The target was a 4-vinyl reductase (4VR) domain-containing protein from a Candidatus Helarchaeota archaeon, possibly a single domain of it, with the sequence: MLVKVGIMDEKLKDLCSAIYVGLAMTTLEVLREEMGLARAIETGSKTWQRFGTYIAPILEEAYGLTEKNIPNIVEMLNTFLKDVLCFEASITESSDTKGMITVKPCFEWTKFKEKRLPPLCYRLCYPMIESIVKQLNMDINFQPGAQLRQGADRCELVLTK

The starting design was a 63-residue minibinder: MLRKPTKAEVERAVEAVRANPGLVTDKERDDLAYIKFLYEEFVDAAAYLSDEMIELIERLLNA

The site comprised three parts of the target: two helices joined by a turn at G36 (R32 to I41), a largely nonpolar stretch containing W109, P118, P119, L120 and Y122 and ending at R123, and the loop from R149 to G151. All structures, and the consequences of every substitution, were predicted computationally rather than measured. Each variant was made from, and compared with, the best design so far, termed the baseline.

## Variant 1

Y34->E/F42->K placed charges at two aromatic positions of the binder, one in helix 2 and one in the following loop. The starting design could not be placed reliably on the target, so neither ring had known partners. The modelled interface deteriorated, and the pair was discarded. Placement remained uncertain, and although losing aromatic surface may have been costly, no contacts supported that reading.

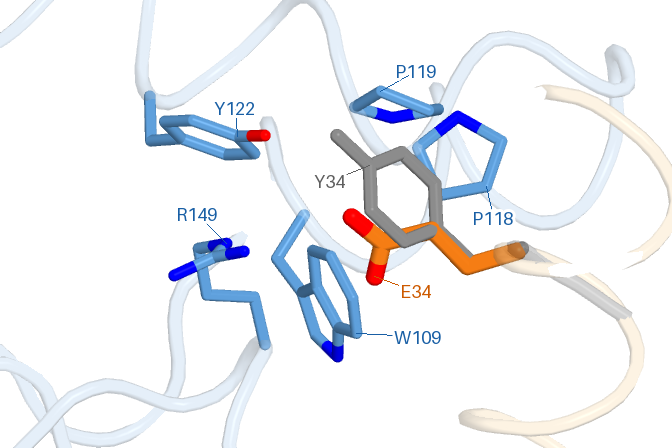
Y34->E near target P118, P119 and Y122, with the old binder overlaid on the new pose, the old side chain gray, the new one orange and target residues blue. Only one of the repeated predictions is pictured each time, with dashes for its possible hydrogen bonds; the text follows the consensus of the predictions, so the two can differ.

## Variant 2

E41->D/F42->V/M53->F shortened an acid at the end of helix 2, reduced the adjacent loop residue and added a ring to helix 3. None of the original residues had assignable contacts. The modelled interface was essentially unchanged, and the starting design remained the baseline. Without a dependable pose, three neutral substitutions could not be distinguished from effects that cancelled.

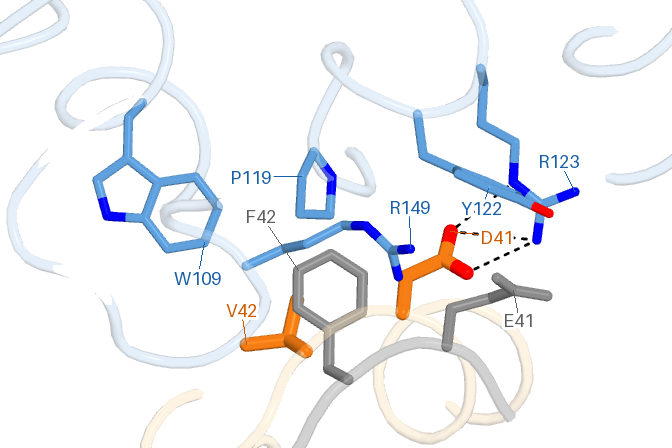
E41->D/F42->V with target W109, P119, Y122, R123 and R149.

## Variant 3

R18->K/F42->V combined a conservative exchange in helix 1 with the same loop valine, again at positions without known partners. There was no appreciable change in the modelled interface, and neither substitution was kept. The binder still lacked a defined position, so its apparent tolerance of valine said little about fit.

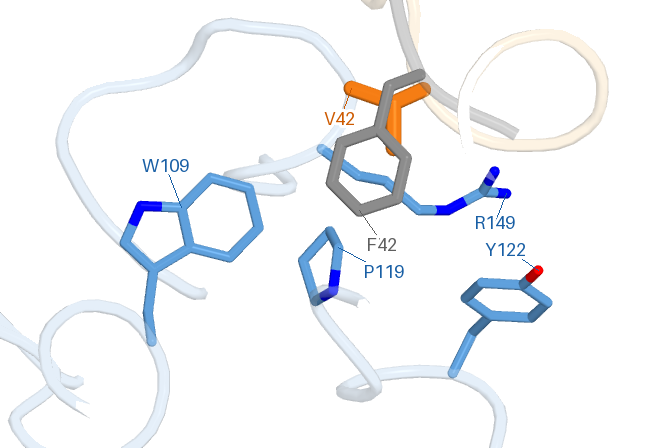
F42->V with target W109, P119, Y122 and R149.

## Variant 4

In F42->E/M53->W, the loop phenylalanine became an acid and the helix 3 methionine a bulky tryptophan; the contacts of both were unknown. The modelled interface deteriorated, leaving the baseline in place. No reliable complex emerged. As in variant 1, a charge at binder position 42 accompanied the loss, but the second substitution could equally have caused it.

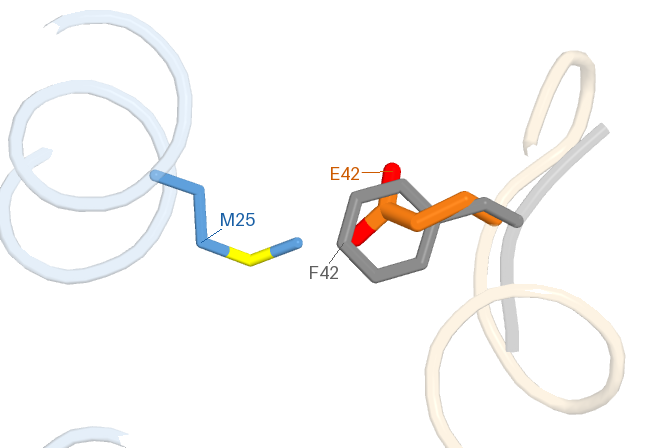
F42->E with target M25, the old binder overlaid on the new pose.

## Variant 5

K27->I/F37->M altered two helix 2 residues with no established contacts, replacing a charge with a branched hydrocarbon and a rigid ring with a flexible chain. The modelled interface improved, and this variant became the baseline.

The binder now adopted a well-defined pose, in which its M37 lay against target P118 while I27 had no consistent partner. Methionine may have accommodated the proline more easily than phenylalanine, although the two substitutions were not separated. Helix 2 spanned the site, with binder D30 beside target R32 and binder E41 beside target R123.

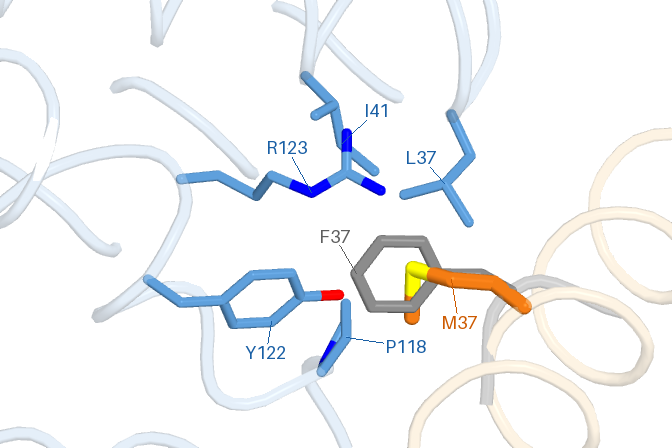
Binder F37->M with target L37, I41, P118, Y122 and R123.

## Variant 6

D30->S/A47->S introduced two serines. Binder D30 had formed a salt bridge with target R32 and a hydrogen bond to the backbone of target L37, whereas A47, in the loop, had no persistent contact. The pair caused the modelled interface to deteriorate and was dropped. The pose became uncertain, possibly because this arrangement relied on the salt bridge, which a neutral serine could not supply.

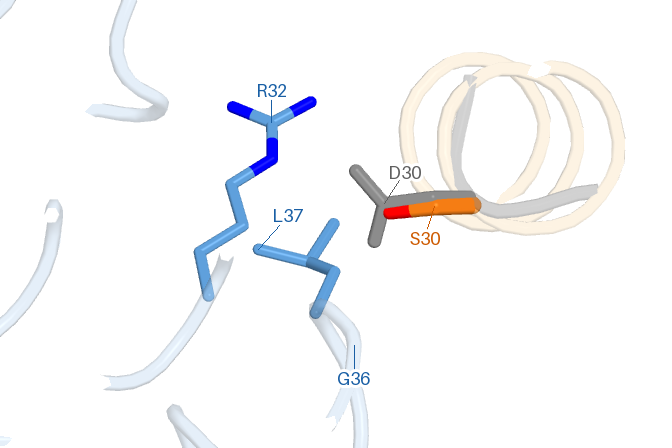
D30->S with target R32, G36 and L37, overlaid on the baseline pose.

## Variant 7

D30->S/D31->E removed the same carboxylate from helix 2 and lengthened its neighbour, which had only grazed target R32. Again the modelled interface deteriorated, and the baseline was retained. New contacts could not be assigned. A longer acid at position 31 could in principle have taken over the pairing with the arginine, but it evidently did not compensate in this background.

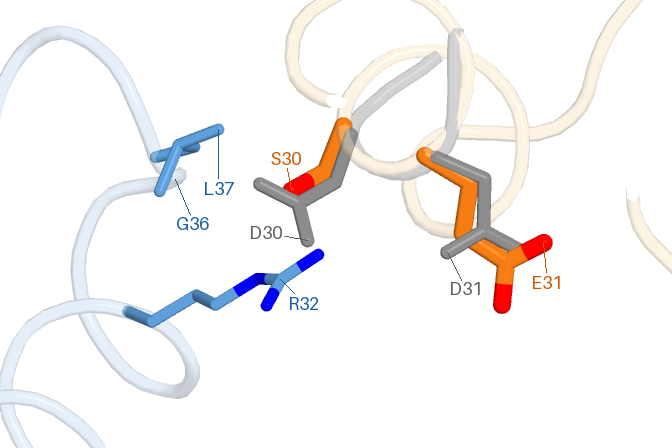
D30->S/D31->E with target R32, G36 and L37, overlaid on the baseline pose.

## Variant 8

D30->A/A33->M/Y34->F made one face of helix 2 less polar. Besides the bonds made by D30, binder A33 had brushed target L37, and binder Y34 had rested against target L37, L117 and P118 while hydrogen bonding to the backbone of R116. The modelled interface deteriorated, and all three were set aside. No trustworthy pose remained. Removing both a carboxylate and a hydroxyl may have cost directional interactions that extra nonpolar surface could not replace.

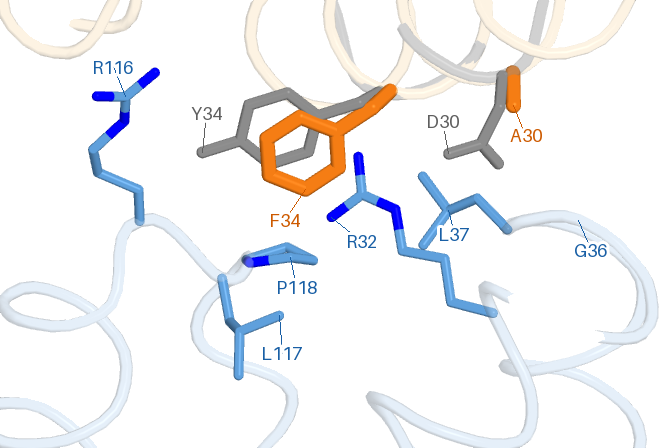
D30->A/Y34->F with target R32, L37, R116, L117 and P118, overlaid on the baseline pose.

## Variant 9

A16->I/D30->S/D31->E repeated the changes to the two acids near target R32 and enlarged a helix 1 alanine that had no stable contact with the target. The result was a deterioration of the modelled interface, so the baseline stood. As in variant 7, the binder could not be positioned with confidence, suggesting that added bulk in helix 1 did not offset the changes in helix 2.

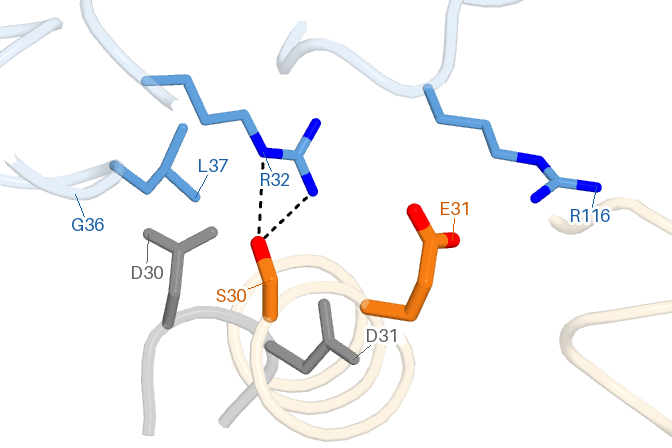
D30->S/D31->E with target R32, G36, L37 and R116.

## Variant 10

E41->W/F42->D/E52->W involved the other end of helix 2, the loop and helix 3. Binder E41 had packed against and hydrogen bonded to target Y122, paired with R123 and made a backbone hydrogen bond to R149. Binder F42 had sat among target W109, P119, Y122 and R149, while binder E52 only just reached target R116.

The modelled interface deteriorated, and the variant was rejected. Its pose was unresolved. Losing the salt bridge and placing a carboxylate among nonpolar rings were both plausible costs, but their shares could not be determined.

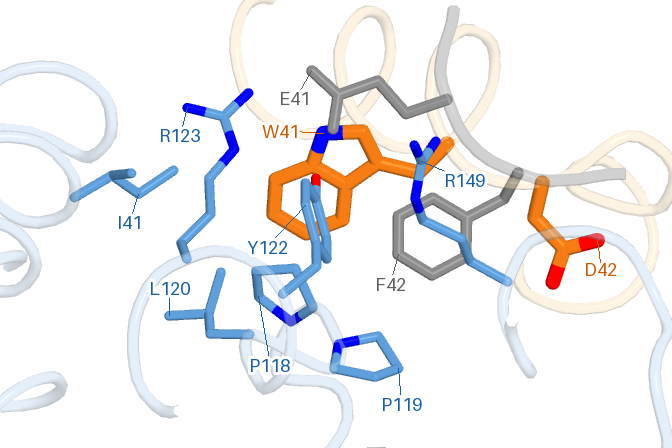
E41->W/F42->D with target P119, Y122, R123 and R149, overlaid on the baseline pose.

## Variant 11

D30->N/D31->Y/M37->T neutralised both binder acids near target R32, one salt bridged and one in marginal contact, and shortened the methionine that met target P118. With these substitutions the modelled interface deteriorated, and none was carried forward. No dependable contacts were obtained. Asparagine retained the shape of aspartate without its charge, and threonine offered less reach and lower helix propensity than methionine, so several causes were possible.

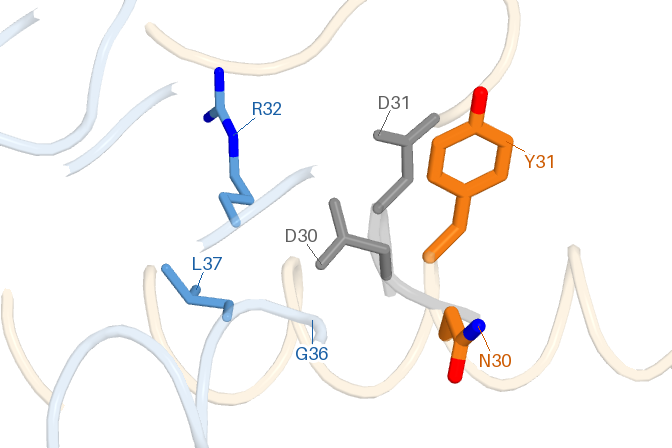
D30->N/D31->Y with target R32, G36 and L37.

## Variant 12

D31->T/F42->L/E52->L replaced two binder acids that lightly touched target R32 and R116, respectively, together with the ring lodged against target W109, P119, Y122 and R149. The modelled interface deteriorated sharply, and the baseline was kept. The binder lost its defined placement. Leucine may have filled the space poorly in this pose, but the earlier contacts did not account for so large a loss.

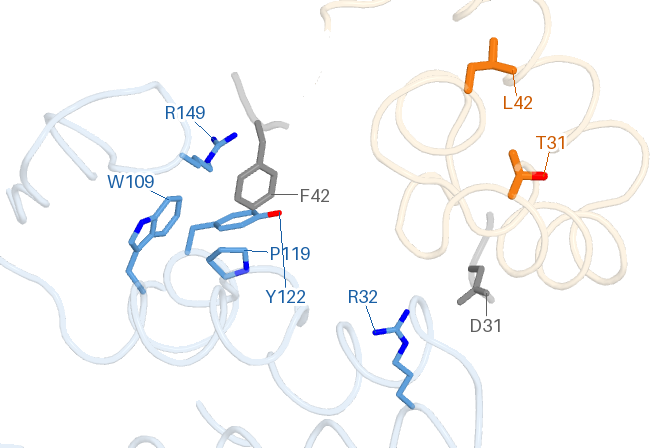
D31->T/F42->L with target R32, W109, P119, Y122 and R149, overlaid on the baseline pose.

## Variant 13

D30->S/A33->E/F42->V changed the binder aspartate bonded to target R32 and L37, the alanine at the edge of target L37, and the loop ring beside target W109, P119, Y122 and R149. The modelled interface improved greatly, and all three substitutions entered the baseline.

The binder shifted on the target. Its S30 settled against target G36 and hydrogen bonded to the backbone from M35 through R39, including a bond between its own backbone and that of A38. Binder E33 made only glancing contact with target A38, and V42 leaned on target R149. Elsewhere, binder I27 gained packing with target M35, D31 a hydrogen bond to the backbone of target L37, and Y34 packing with target A38, while binder M37 left target P118.

A small hydroxyl side chain probably let helix 2 approach the target's turn closely. Yet D30->S had appeared in three poorer variants and F42->V in two neutral ones, so the gain seemed to depend on the combination and its altered pose. The contribution of A33->E was never isolated.

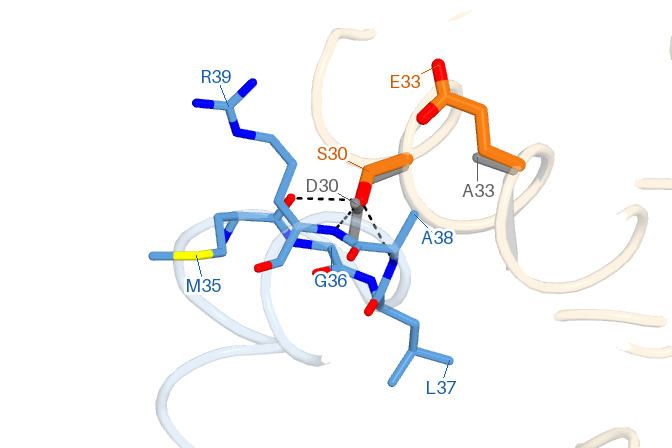
D30->S/A33->E with target M35 to R39, the old binder overlaid on the new pose.

## Variant 14

M1->S/I27->K changed the binder's first residue, which had no regular partner, and restored lysine where isoleucine had packed against target E34 and M35. A large deterioration of the modelled interface followed, and the pair was discarded. The pose was no longer reliable. Although lysine might have been expected to suit the nearby glutamate, nonpolar packing at position 27 appeared more valuable, provided the terminal change was harmless.

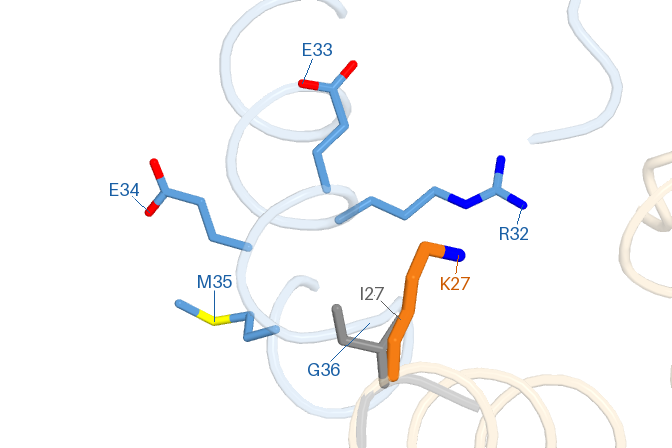
I27->K with target R32 to G36, overlaid on the baseline pose.

## Variant 15

K4->A/S30->T removed a binder lysine lying close to the like charge of target R116 and added a methyl group to the serine nestled against target M35 to R39. The modelled interface deteriorated markedly, and neither was retained. New contacts could not be established. Since relieving repulsion would ordinarily help, the likelier cause was that branched threonine crowded the target's backbone, though this was not tested alone.

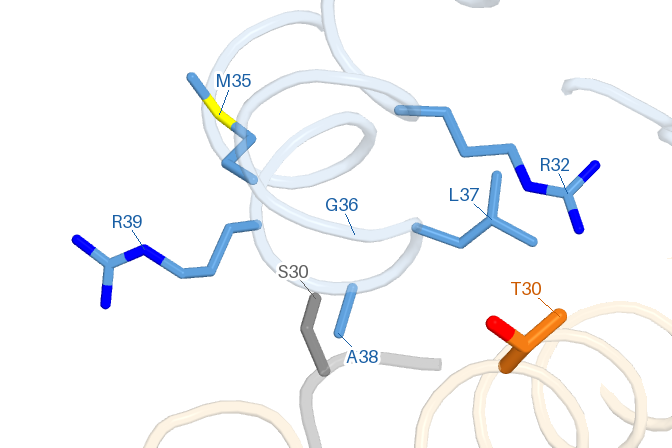
S30->T with target R32 and M35 to R39, overlaid on the baseline pose.

## Variant 16

M1->S/D31->E paired the terminal substitution, at a residue with no steady contact, with a longer acid where binder D31 had hydrogen bonded to the backbone of target L37. The modelled interface improved, making this the baseline.

Binder E31 kept that hydrogen bond, packed against target R32, G36 and L37, and formed a salt bridge with R32. Meanwhile, binder E52 lost its own bridge to that arginine, and binder M53 lost contact with target L37. Because S1 remained unengaged, the extra reach of glutamate was the probable source of the gain. The same substitution had been present in variants 7 and 9, suggesting that its value depended on the shifted pose.

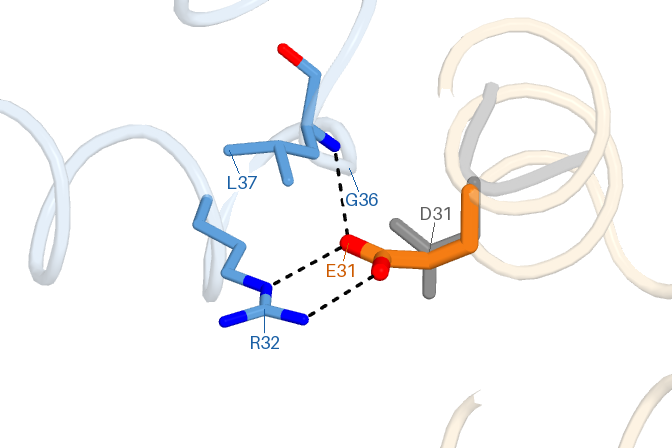
D31->E with target R32, G36 and L37.

## Variant 17

L49->V/M53->H shortened a binder loop leucine without lasting target contact and replaced the helix 3 methionine that rested on target P118. The modelled interface deteriorated severely, and the baseline was unchanged. No clear pose was recovered. A rigid, polar histidine may have suited the proline poorly, or the valine may have disturbed the binder's own packing.

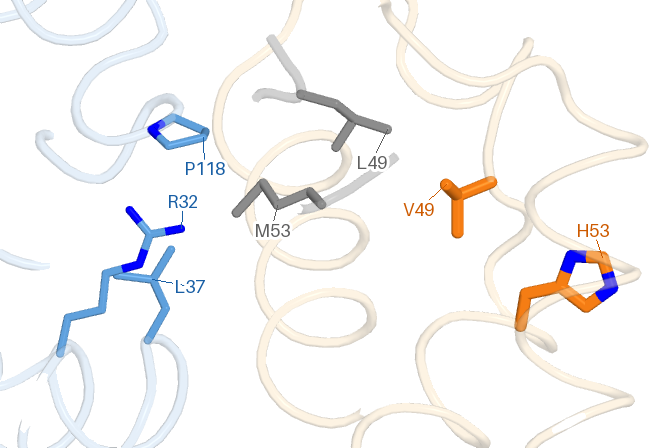
L49->V/M53->H with target R32, L37 and P118, overlaid on the baseline pose.

## The resulting design

Variant 16 was the best design overall, with a modelled interface greatly improved over the start and predicted with confidence. It carried M1->S/K27->I/D30->S/D31->E/A33->E/F37->M/F42->V, giving the sequence: SLRKPTKAEVERAVEAVRANPGLVTDIERSELEYIKMLYEEVVDAAAYLSDEMIELIERLLNA

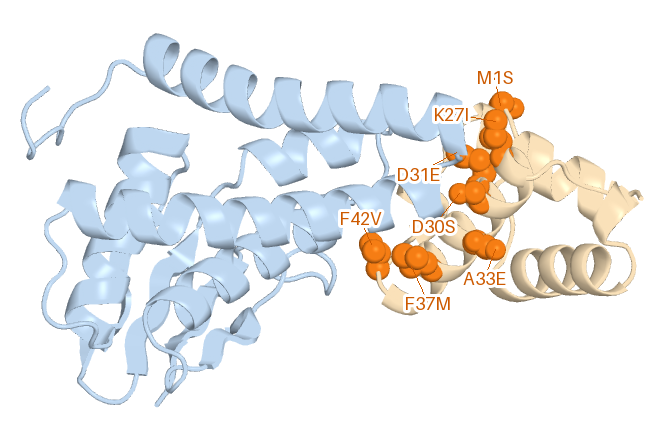
The final complex, with the target pale blue, the binder pale orange and side chains that differ from the start shown as orange spheres.

The predictions favoured a binder whose second helix bridged the site. At the target's G36 turn, they preferred a nonpolar residue at binder position 27 against target E34 and M35, a small serine at 30 to meet the backbone, and an acid at 31 long enough to reach target R32. In the centre, binder Y34 packed among target L37, A38, I41, P118 and L120 and hydrogen bonded to the backbone of P118 and P119. Nonpolar or aromatic side chains at binder L38, Y48 and M53 covered that proline pair. At the far end, binder M37 lay along target R123, E41 engaged target Y122, R123 and R149, V42 packed against target P119, Y122 and R149, and V43 paired backbones with R149.

The predictions disfavoured variants with lysine at binder position 27, threonine at 30, a charge at 42, histidine at 53, or loss of the tyrosine at 34 or the acid at 41. Each of these came with other substitutions, so the individual attributions remained inferences. Overall, the models favoured close backbone hydrogen bonding at the turn, a nonpolar centre and an acid for the target arginine at either end, with positions 30, 31, 33 and 42 best considered together.